# An antibody against the C-terminal tail of D-ribose pyranase

A phenylalanine ends the chain of D-ribose pyranase from Pediococcus pentosaceus, forming a hydrophobic tail with the two valines before it. An antibody Fv modelled against this site was varied in trials, each compared with the best design so far, the incumbent. Every structure here was predicted, and every judgment of binding was drawn from those predictions, never from measurement.

Target: MKKTKMINSDMSRVIAQMGHFDKLSIGDAGMPVPMGIEKIDLAVDNGIPSFMQVLTNVLEELEVQRIYLAEEIKTENPKMLENIKALMPETPITFMPHSDMKQDLNNCHAFVRTGEMTPYSNIILESGVVF

Starting antibody: VH: EVQLVQSGAEVKKPGESLKISCKGSGYSFRSKGMAWVRQMPGKGLEWMGMINIYDSDARYSPSFQGQVTISADKSITTAYLQWSSLKASDTAMYYCAREEKDKGKIKSYWGQGTLVTVSS VL: DIVMTQTPLSSPVTLGQPASISCRSSQSLVSKNGGNGLSWLQQRPGQPPRLLIYYASNRASGVPDRFSGSGAGTDFTLKISRVEAEDVGVYYCMQTFQEHPTFGGGTKVEIK

The predicted pose of the binder on its target:
């Protein structure tokens, strides 16, 4: 029997509620979160949990058809961008200004806050289908 | 019960326009997406594109980009597939499809198909 | 685009006997976290398709357990443990690894 690696009950609930085209965001410890969306705050300490740990965990449960990243990640955190691309090599990326990304959080089911301290470590995941 | 009901069969001539529909009914939705799939006579399946019915964000496979238009009317839970100028090669069965989550599993829903025949 | 190749093209089987259908992709469908973006669809004669298997091995809701999927990377198999009359039809594999899915050519299962 296959065991899920996602044990966080709030993340599991939100992902179970998501359908095609719904969005989930994951981000660094400093990302401002709009008042109208659920914040799932996993941050414990600097770097704990990391952005990549949480992203990897979410991808085991969520089918993703497209991701959204800040343009600024390209110059200010290229290592994180390469790590994301390596994890999701066939997933299309839409880049947008970080200011637009902050506004687009209002369209997400939740924001998952990590302990990540590196800049522009924020992603919006768009749910896909398996057929 | 969830159903996808497509518009009826069409017989057309090359150069004519056509808009076919796929209407969802019978449930309160969590999923916003609807896909279109082509099946040419005696051939396999081809994924054409999809649309977010809520905001009309349409995405196309490269083979169909610019060849068809996918649109939606969220007020009646309906997606559309349309051609501005039909070709004989557009003769096919066209299906709409969507998925829903059902207690941790996935279930697909498909329309009955719309047969489009384009001939001189 | 990822090319999906199915074999055999036709699989005549005796009622009650197993059937096995192969699907090969032109590139790996596995993500770094081990998931495989591979689905199987069934199309009975004169009917729309339906989803049987997703993520290589997960049965869709309402699909009988005589259908099973296996494989990883580039090689995938759909098995029907005991073929029933209602299983006649064409079976398609489909990759969902890319944003734009592609289908295999189909395998016709028929009773001999």
């Amino acid at each position: 029997m296959k065991k899920t690696k996602m044990i966080n009950s709030d993340m599991s609930r939100v992902i179970a509620q998501m359908g095609h085209f719904d969005k989930l965001s994951i981000g660094d410890a400093g990302m401002p979160v709009p008042m109208g969306i659920e914040k799932i705050d996993l941050a414990v300490d600097n770097g704990i949990p990391s952005f990549m740990q949480v992203l990897t965990n979410v991808l085991e449960e969520l089918e993703v058809q497209r991701i959204y990243l800040a343009e600024e990640i390209k110059t200010e955190n290229p290592k994180m961008l390469e790590n994301i691309k390596a994890l999701m090599p066939e997933t299309p990326i839409t880049f947008m200004p970080h200011s637009d990304m902050k506004q687009d959080l209002n369209n997400c089911h939740a924001f998952v806050r990590t302990g990540e301290m590196t800049p522009y470590s924020n992603i919006i995941l768009e749910s896909g289908v398996v057929f | 019960e969830v159903q996808l009901v497509q518009s009826g069969a069409e017989v057309k001539k090359p150069g004519e326009s056509l808009k076919i529909s796929c209407k969802g009914s019978g449930y309160s939705f969590r999923s916003k997406g609807m896909a279109w799939v082509r099946q040419m006579p005696g051939k396999g399946l081809e994924w054409m594109g999809m649309i977010n019915i809520y905001d009309s964000d349409a995405r196309y496979s490269p083979s169909f980009q610019g060849q068809v238009t996918i649109s939606a009317d969220k007020s009646i839970t309906t997606a559309y597939l349309q051609w501005s100028s039909l070709k004989a090669s557009d003769t096919a069965m066209y299906y709409c499809a969507r998925e829903e989550k059902d207690k941790g599993k996935i279930k697909s829903y498909w329309g009955q198909g719309t047969l489009v025949t384009v001939s001189s | 685009d990822i090319v999906m190749t199915q074999t055999p093209l036709s699989s005549p089987v005796t009622l009650g006997q197993p059937a096995s259908i192969s699907c090969r992709s032109s590139q790996s469908l596995v993500s770094k976290n081990g998931g495989n973006g591979l689905s199987w669809l069934q199309q009975r004669p004169g009917q729309p398709p339906r989803l049987l298997i997703y993520y290589a091995s997960n049965r869709a809701s309402g699909v009988p357990d005589r259908f099973s999927g296996s494989g990883a990377g580039t090689d995938f198999t759909l098995k029907i443990s005991r073929v029933e009359a209602e299983d006649v039809g064409v079976y398609y594999c489909m990759q969902t690894f890319q944003e734009h899915p592609t289908f295999g050519g189909g395998t016709k299962v028929e009773i001999k």

Numbering is sequential along each chain. Antibody residues are marked heavy or light, and unmarked residues belong to the target.

## Trial 1

Heavy R98M with light S39M was predicted to destabilize the complex severely. Heavy Arg98 had grazed Phe131, and light Ser39 had hydrogen-bonded to the Val130 backbone. Methionine lacks serine's hydroxyl, but without a reliable pose the cause remained uncertain.

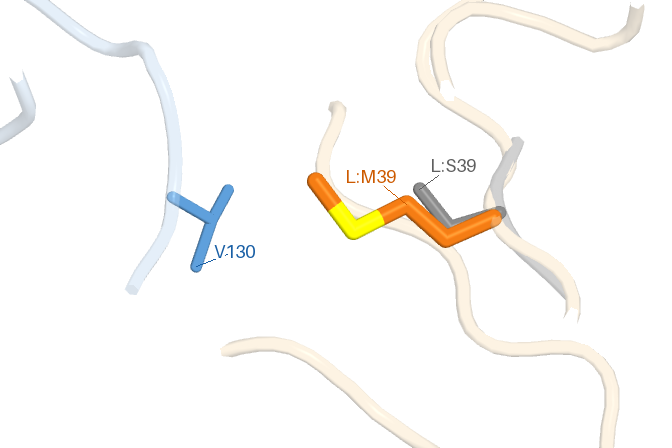
Light S39M near Val130, with the old binder laid onto the new pose (old side chain gray, new orange, target blue). In every panel, a dashed line is a polar contact in that particular model; only those that persist from model to model count as bonds in the text.

## Trial 2

Heavy G33Q plus light K32W was expected to give a far weaker binder. Heavy Gly33 had lain near His20 and Phe21, and light Lys32 against Leu87. Added bulk may have crowded either site, though the variant could not be placed confidently.

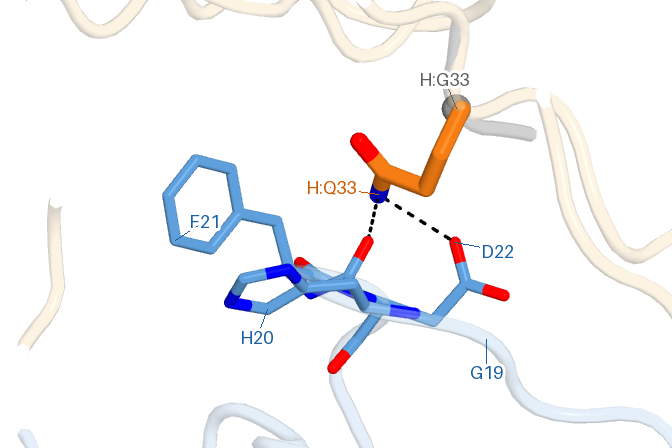
Heavy G33Q near Gly19 through Asp22, with the binders superimposed.

## Trial 3

With heavy R30F and heavy A97M, a large destabilization was predicted. Heavy Arg30 had brushed Gln17, while heavy Ala97 had rested against Phe131, perhaps leaving little room for methionine. No dependable pose emerged to test that idea.

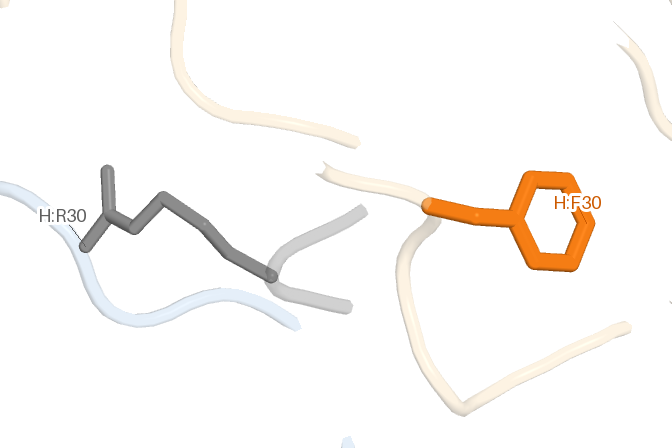
Heavy R30F, with the binders superimposed and no target residue close enough to draw.

## Trial 4

Combining heavy K32V and heavy K101W was expected to weaken binding greatly. Heavy Lys32 had formed a salt bridge with Asp22 and a backbone hydrogen bond with His20, and heavy Lys101 had bonded to the Ile15 and Met18 backbones. Both substitutions removed an ammonium group, and the new contacts were unresolved.

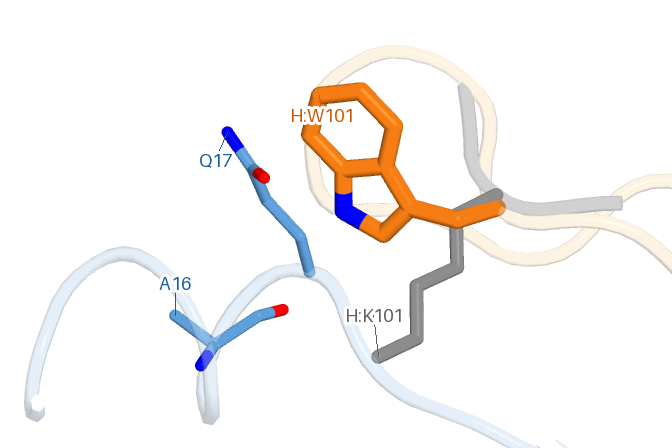
Heavy K101W near Ala16 and Gln17, with the binders superimposed.

## Trial 5

Light K32V and light N33Y were predicted to destabilize the complex sharply. Light Lys32 had contacted Leu87, while light Asn33 had touched Glu60 and hydrogen-bonded to the Leu59 backbone. Tyrosine may be too long to copy that bond, but the model was too uncertain to tell.

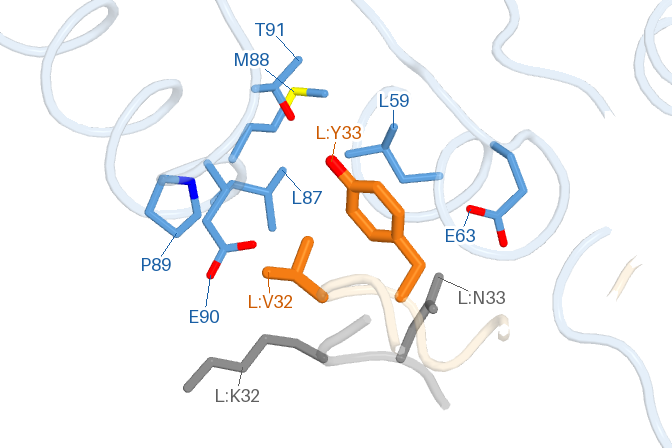
Light N33Y and K32V near Leu59, Glu63 and Leu87, with the binders superimposed.

## Trial 6

Heavy K101I with light K32I was expected to make a weaker binder. Heavy Ile101 lay against Gln17 and Met18, without lysine's hydrogen bonds to the target backbone. Light Ile32 met Met88 instead of Leu87, and the backbone bonds to His20 and Leu59 also disappeared.

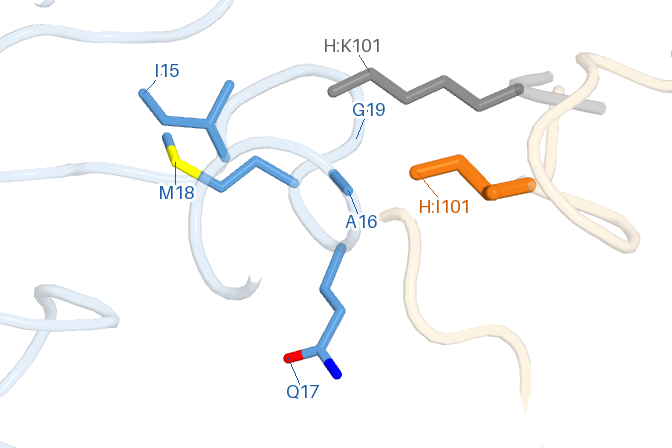
Heavy K101I beside Ile15 through Gly19.

## Trial 7

For heavy K101M with light K32I, the prediction was a less stable complex. Heavy Met101 scarcely reached Ala16, while light Ile32 contacted Leu59 and Met88. The same hydrogen bonds were lost as in trial 6, and new packing apparently did not compensate.

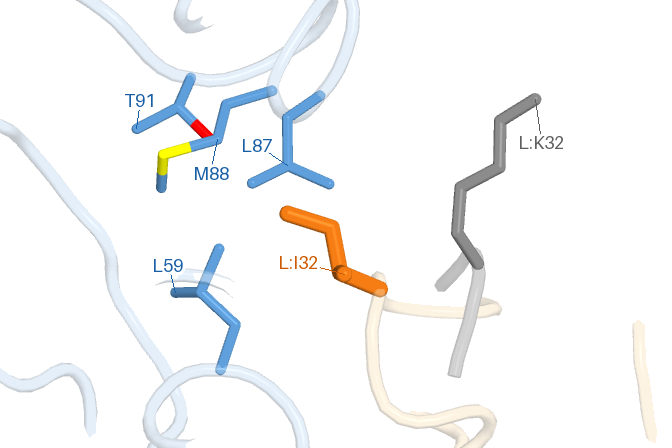
Light K32I near Leu59, Leu87 and Met88, with the binders superimposed.

## Trial 8

Light K32I with light Y55K was predicted to stabilize the complex, and both entered the incumbent. Light Ile32 kept the Leu87 contact, while light Lys55 replaced tyrosine's hydrogen bond to Glu63 with a salt bridge. Heavy Glu99 gained a bond to the Phe131 backbone. Charge pairing plausibly helped, although neither substitution was tested alone.

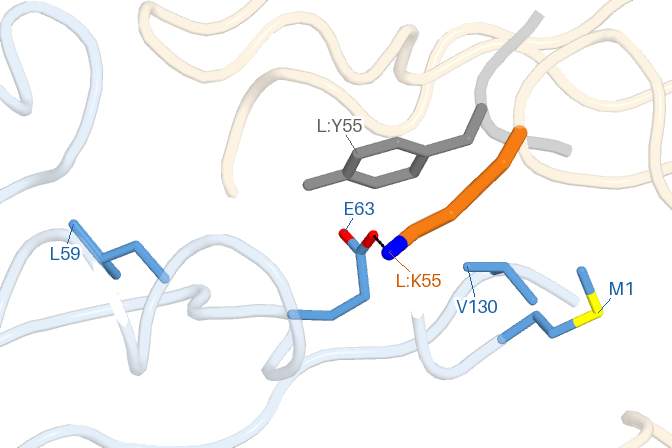
Light Y55K near Leu59, Glu63 and Val130.

## Trial 9

Heavy A35W plus light G35N was expected to yield a stronger binder, and both were carried forward. Heavy Trp35 reached Val129 as well as Phe131, which alanine had already touched. Light Asn35 skimmed Glu63, where glycine had made no steady contact. Heavy Glu99 and heavy Ile106 gained packing against the tail, while heavy Ala97 lost its packing there and light Ser39 its hydrogen bond. The pair may have enclosed the tail more fully.

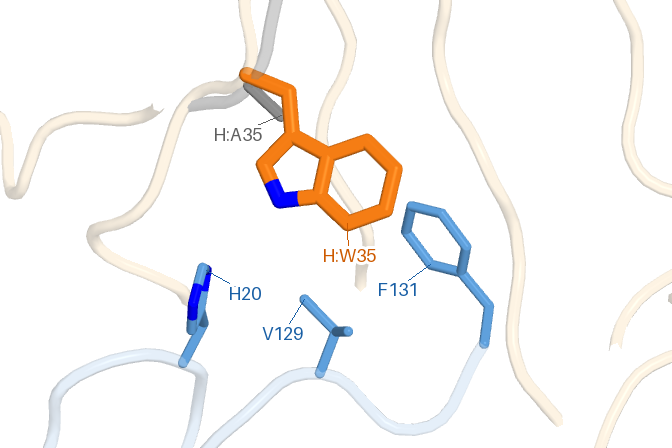
Heavy A35W near His20, Val129 and Phe131.

## Trial 10

Heavy K101G and light E99W were predicted to leave the complex far less stable. Heavy Lys101 had bonded to the Ile15 and Met18 backbones. Light Glu99, though near the like-charged Glu126, had paired with Arg66 and touched Gln65 and Pro92. Losing those polar groups probably mattered, but no trustworthy pose was obtained.

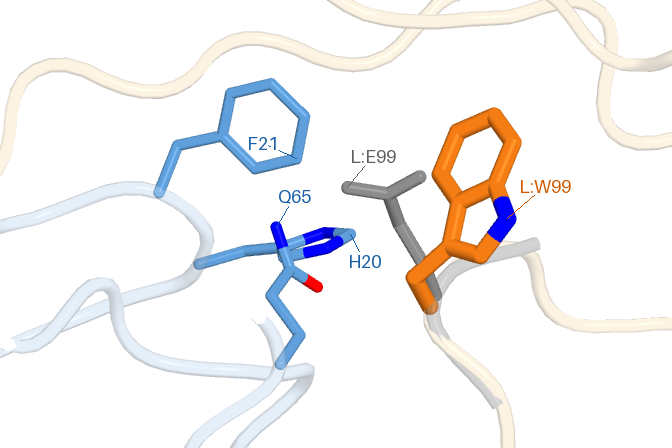
Light E99W near His20, Phe21 and Gln65, with the binders superimposed.

## Trial 11

Heavy E99D left predicted stability essentially unchanged, so the incumbent stayed. The shorter acid still contacted Val129, Val130 and Phe131, keeping the hydrogen bond to the Val130 backbone but losing that to Phe131. The latter was perhaps dispensable, or offset by new contacts elsewhere.

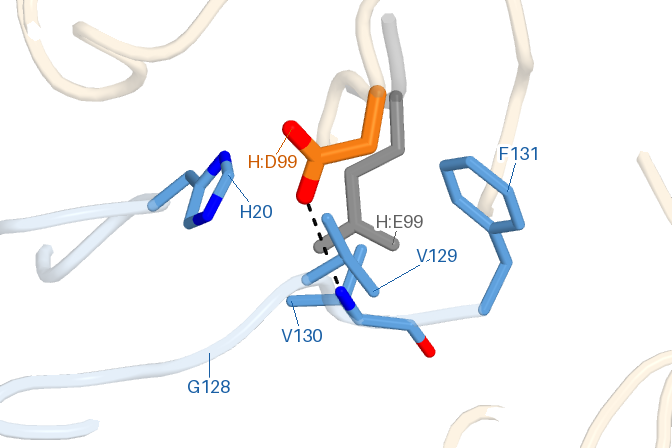
Heavy E99D near His20 and Gly128 through Phe131.

## Trial 12

Heavy W35A with heavy I106L was expected to produce a much weaker binder. Heavy Ala35 lost tryptophan's hold on Val129 and Phe131, and heavy Leu106 kept Val130 but released Phe131. Backbone bonds to His20 also vanished, suggesting a loosening beyond the tail.

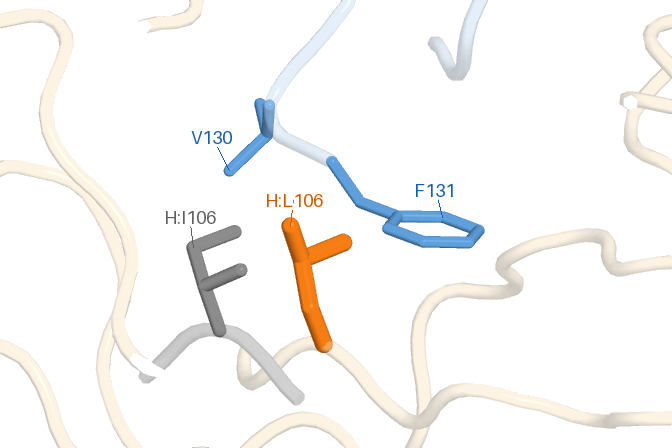
Heavy I106L beside Val130 and Phe131.

## Trial 13

Pairing heavy W35A with light S39M was predicted to destabilize the complex greatly. Light Met39 settled against Val130, whereas serine had only grazed Phe131. Heavy Ala35 again made no steady contact, and the His20 bonds were again lost. The repetition pointed to the missing tryptophan without isolating it.

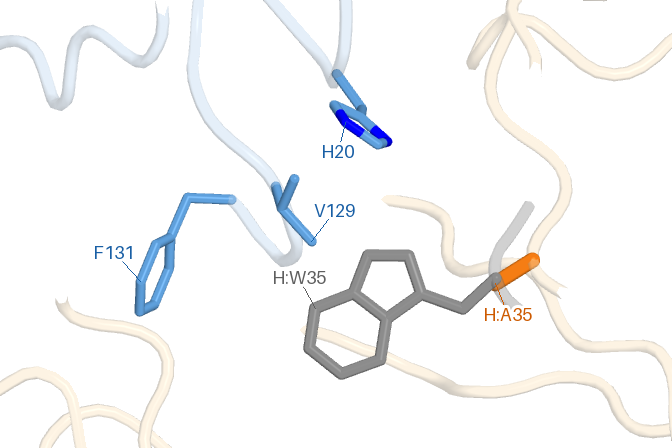
Heavy W35A near His20, Val129 and Phe131.

## Trial 14

Light I32V was expected to make neither a stronger nor a weaker binder, and was not retained. Valine kept the Leu59 contact but lost Leu87, suggesting that this hydrophobic patch tolerated a slightly smaller side chain.

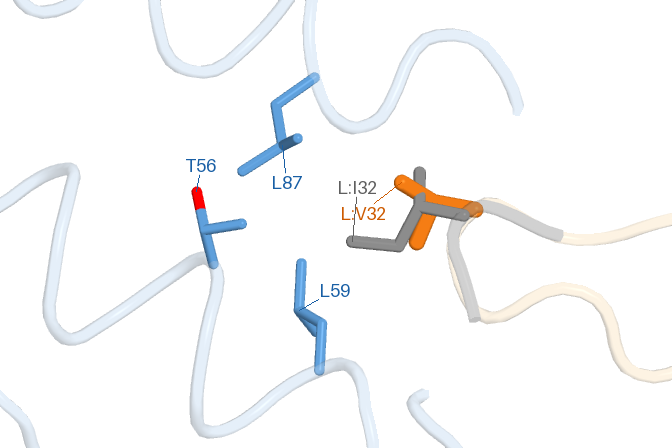
Light I32V near Thr56, Leu59 and Leu87.

## Trial 15

Light M94W was predicted to destabilize the complex. Tryptophan contacted Phe131 as methionine had, but heavy Ile106 lost its packing with Phe131 and heavy Glu99 its packing with Val130. The rigid ring may have displaced the tail where flexible methionine had accommodated it.

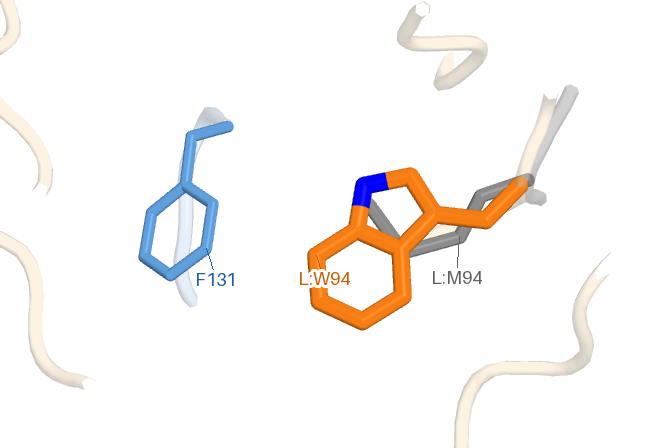
Light M94W beside Phe131.

## Trial 16

Light Q98Y was expected to give a slightly stronger binder and joined the incumbent. Glutamine had hydrogen-bonded to Glu90, whereas tyrosine packed against it. Light Glu99 also no longer sat near Glu126, so either the ring's broad surface or reduced repulsion could explain the small gain.

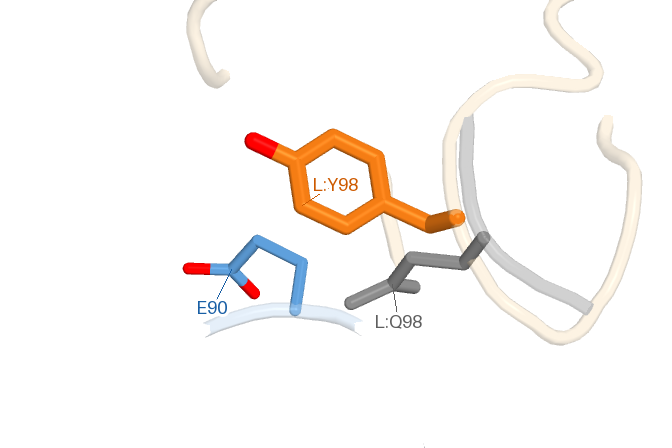
Light Q98Y beside Glu90.

## Trial 17

With heavy R59F and light T96L, a far weaker binder was expected. Heavy Arg59, despite nearby Arg66, had formed a salt bridge with Glu126 and a hydrogen bond with Tyr68. Light Thr96 had touched Val129 and Phe131 and bonded to the latter's backbone. Nonpolar side chains cannot supply those bonds, a plausible cause, though the pose was uncertain.

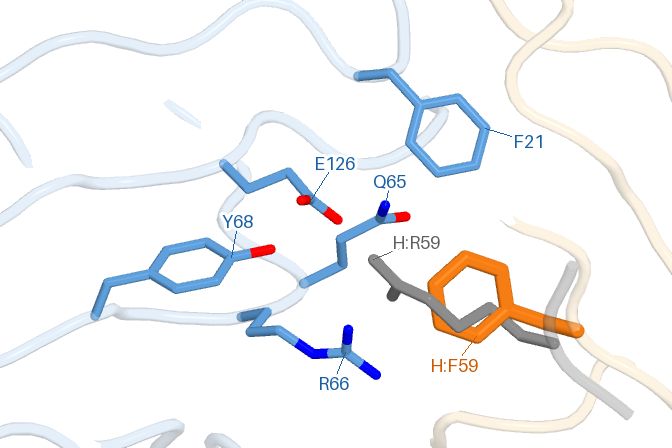
Heavy R59F near Phe21, Arg66, Tyr68 and Glu126.

## Trial 18

Heavy R30Q with heavy E99F was predicted to destabilize the complex. Heavy Gln30 only brushed Gln17 and Asp22, losing arginine's bond to the Gln17 backbone. Heavy Phe99 retained Val129 but gave up glutamate's packing and backbone bonds with Val130 and Phe131. Even a hydrophobic tail seemed to need polar partners.

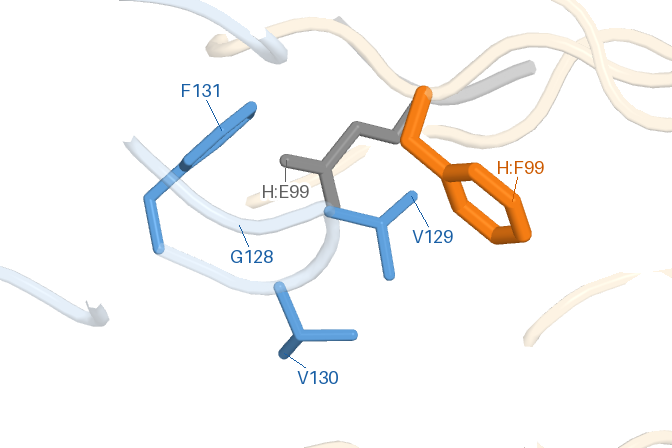
Heavy E99F beside Gly128 through Phe131.

## The resulting design

The best design came from trial 16 and carried heavy A35W with light K32I, G35N, Y55K and Q98Y. It was expected to be a far stronger binder than the start, and its interface was modelled confidently.

Final antibody: VH: EVQLVQSGAEVKKPGESLKISCKGSGYSFRSKGMWWVRQMPGKGLEWMGMINIYDSDARYSPSFQGQVTISADKSITTAYLQWSSLKASDTAMYYCAREEKDKGKIKSYWGQGTLVTVSS VL: DIVMTQTPLSSPVTLGQPASISCRSSQSLVSINGNNGLSWLQQRPGQPPRLLIYKASNRASGVPDRFSGSGAGTDFTLKISRVEAEDVGVYYCMQTFYEHPTFGGGTKVEIK

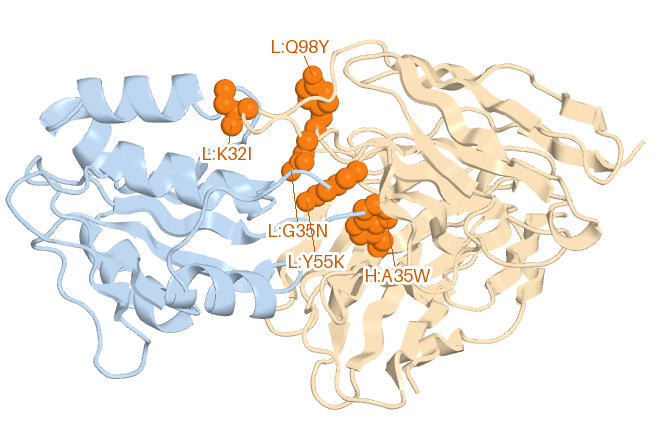
The final complex, with the target pale blue, the binder pale orange and side chains that differ from the start as orange spheres.

## What the predictions favored

The predictions favored enclosing the target's tail with heavy Trp35, heavy Ile106, light Leu51, light Tyr54 and a flexible light Met94. The tail's backbone took hydrogen bonds from light Thr96 and an acid at heavy position 99, where glutamate and aspartate served about equally.

Around this core, the favored designs matched charges: heavy Lys32 with Asp22, heavy Arg59 with Glu126, light Lys55 with Glu63, and light Glu99 with Arg66. Heavy Lys101 and light Asn33 bonded to target backbone, isoleucine or valine suited light position 32, and tyrosine was slightly preferred at light position 98.

Variants that shrank heavy Trp35, enlarged light Met94 or replaced backbone-binding side chains with nonpolar ones were predicted to bind more weakly. Because most substitutions came in pairs, these patterns were better supported than most verdicts on single positions.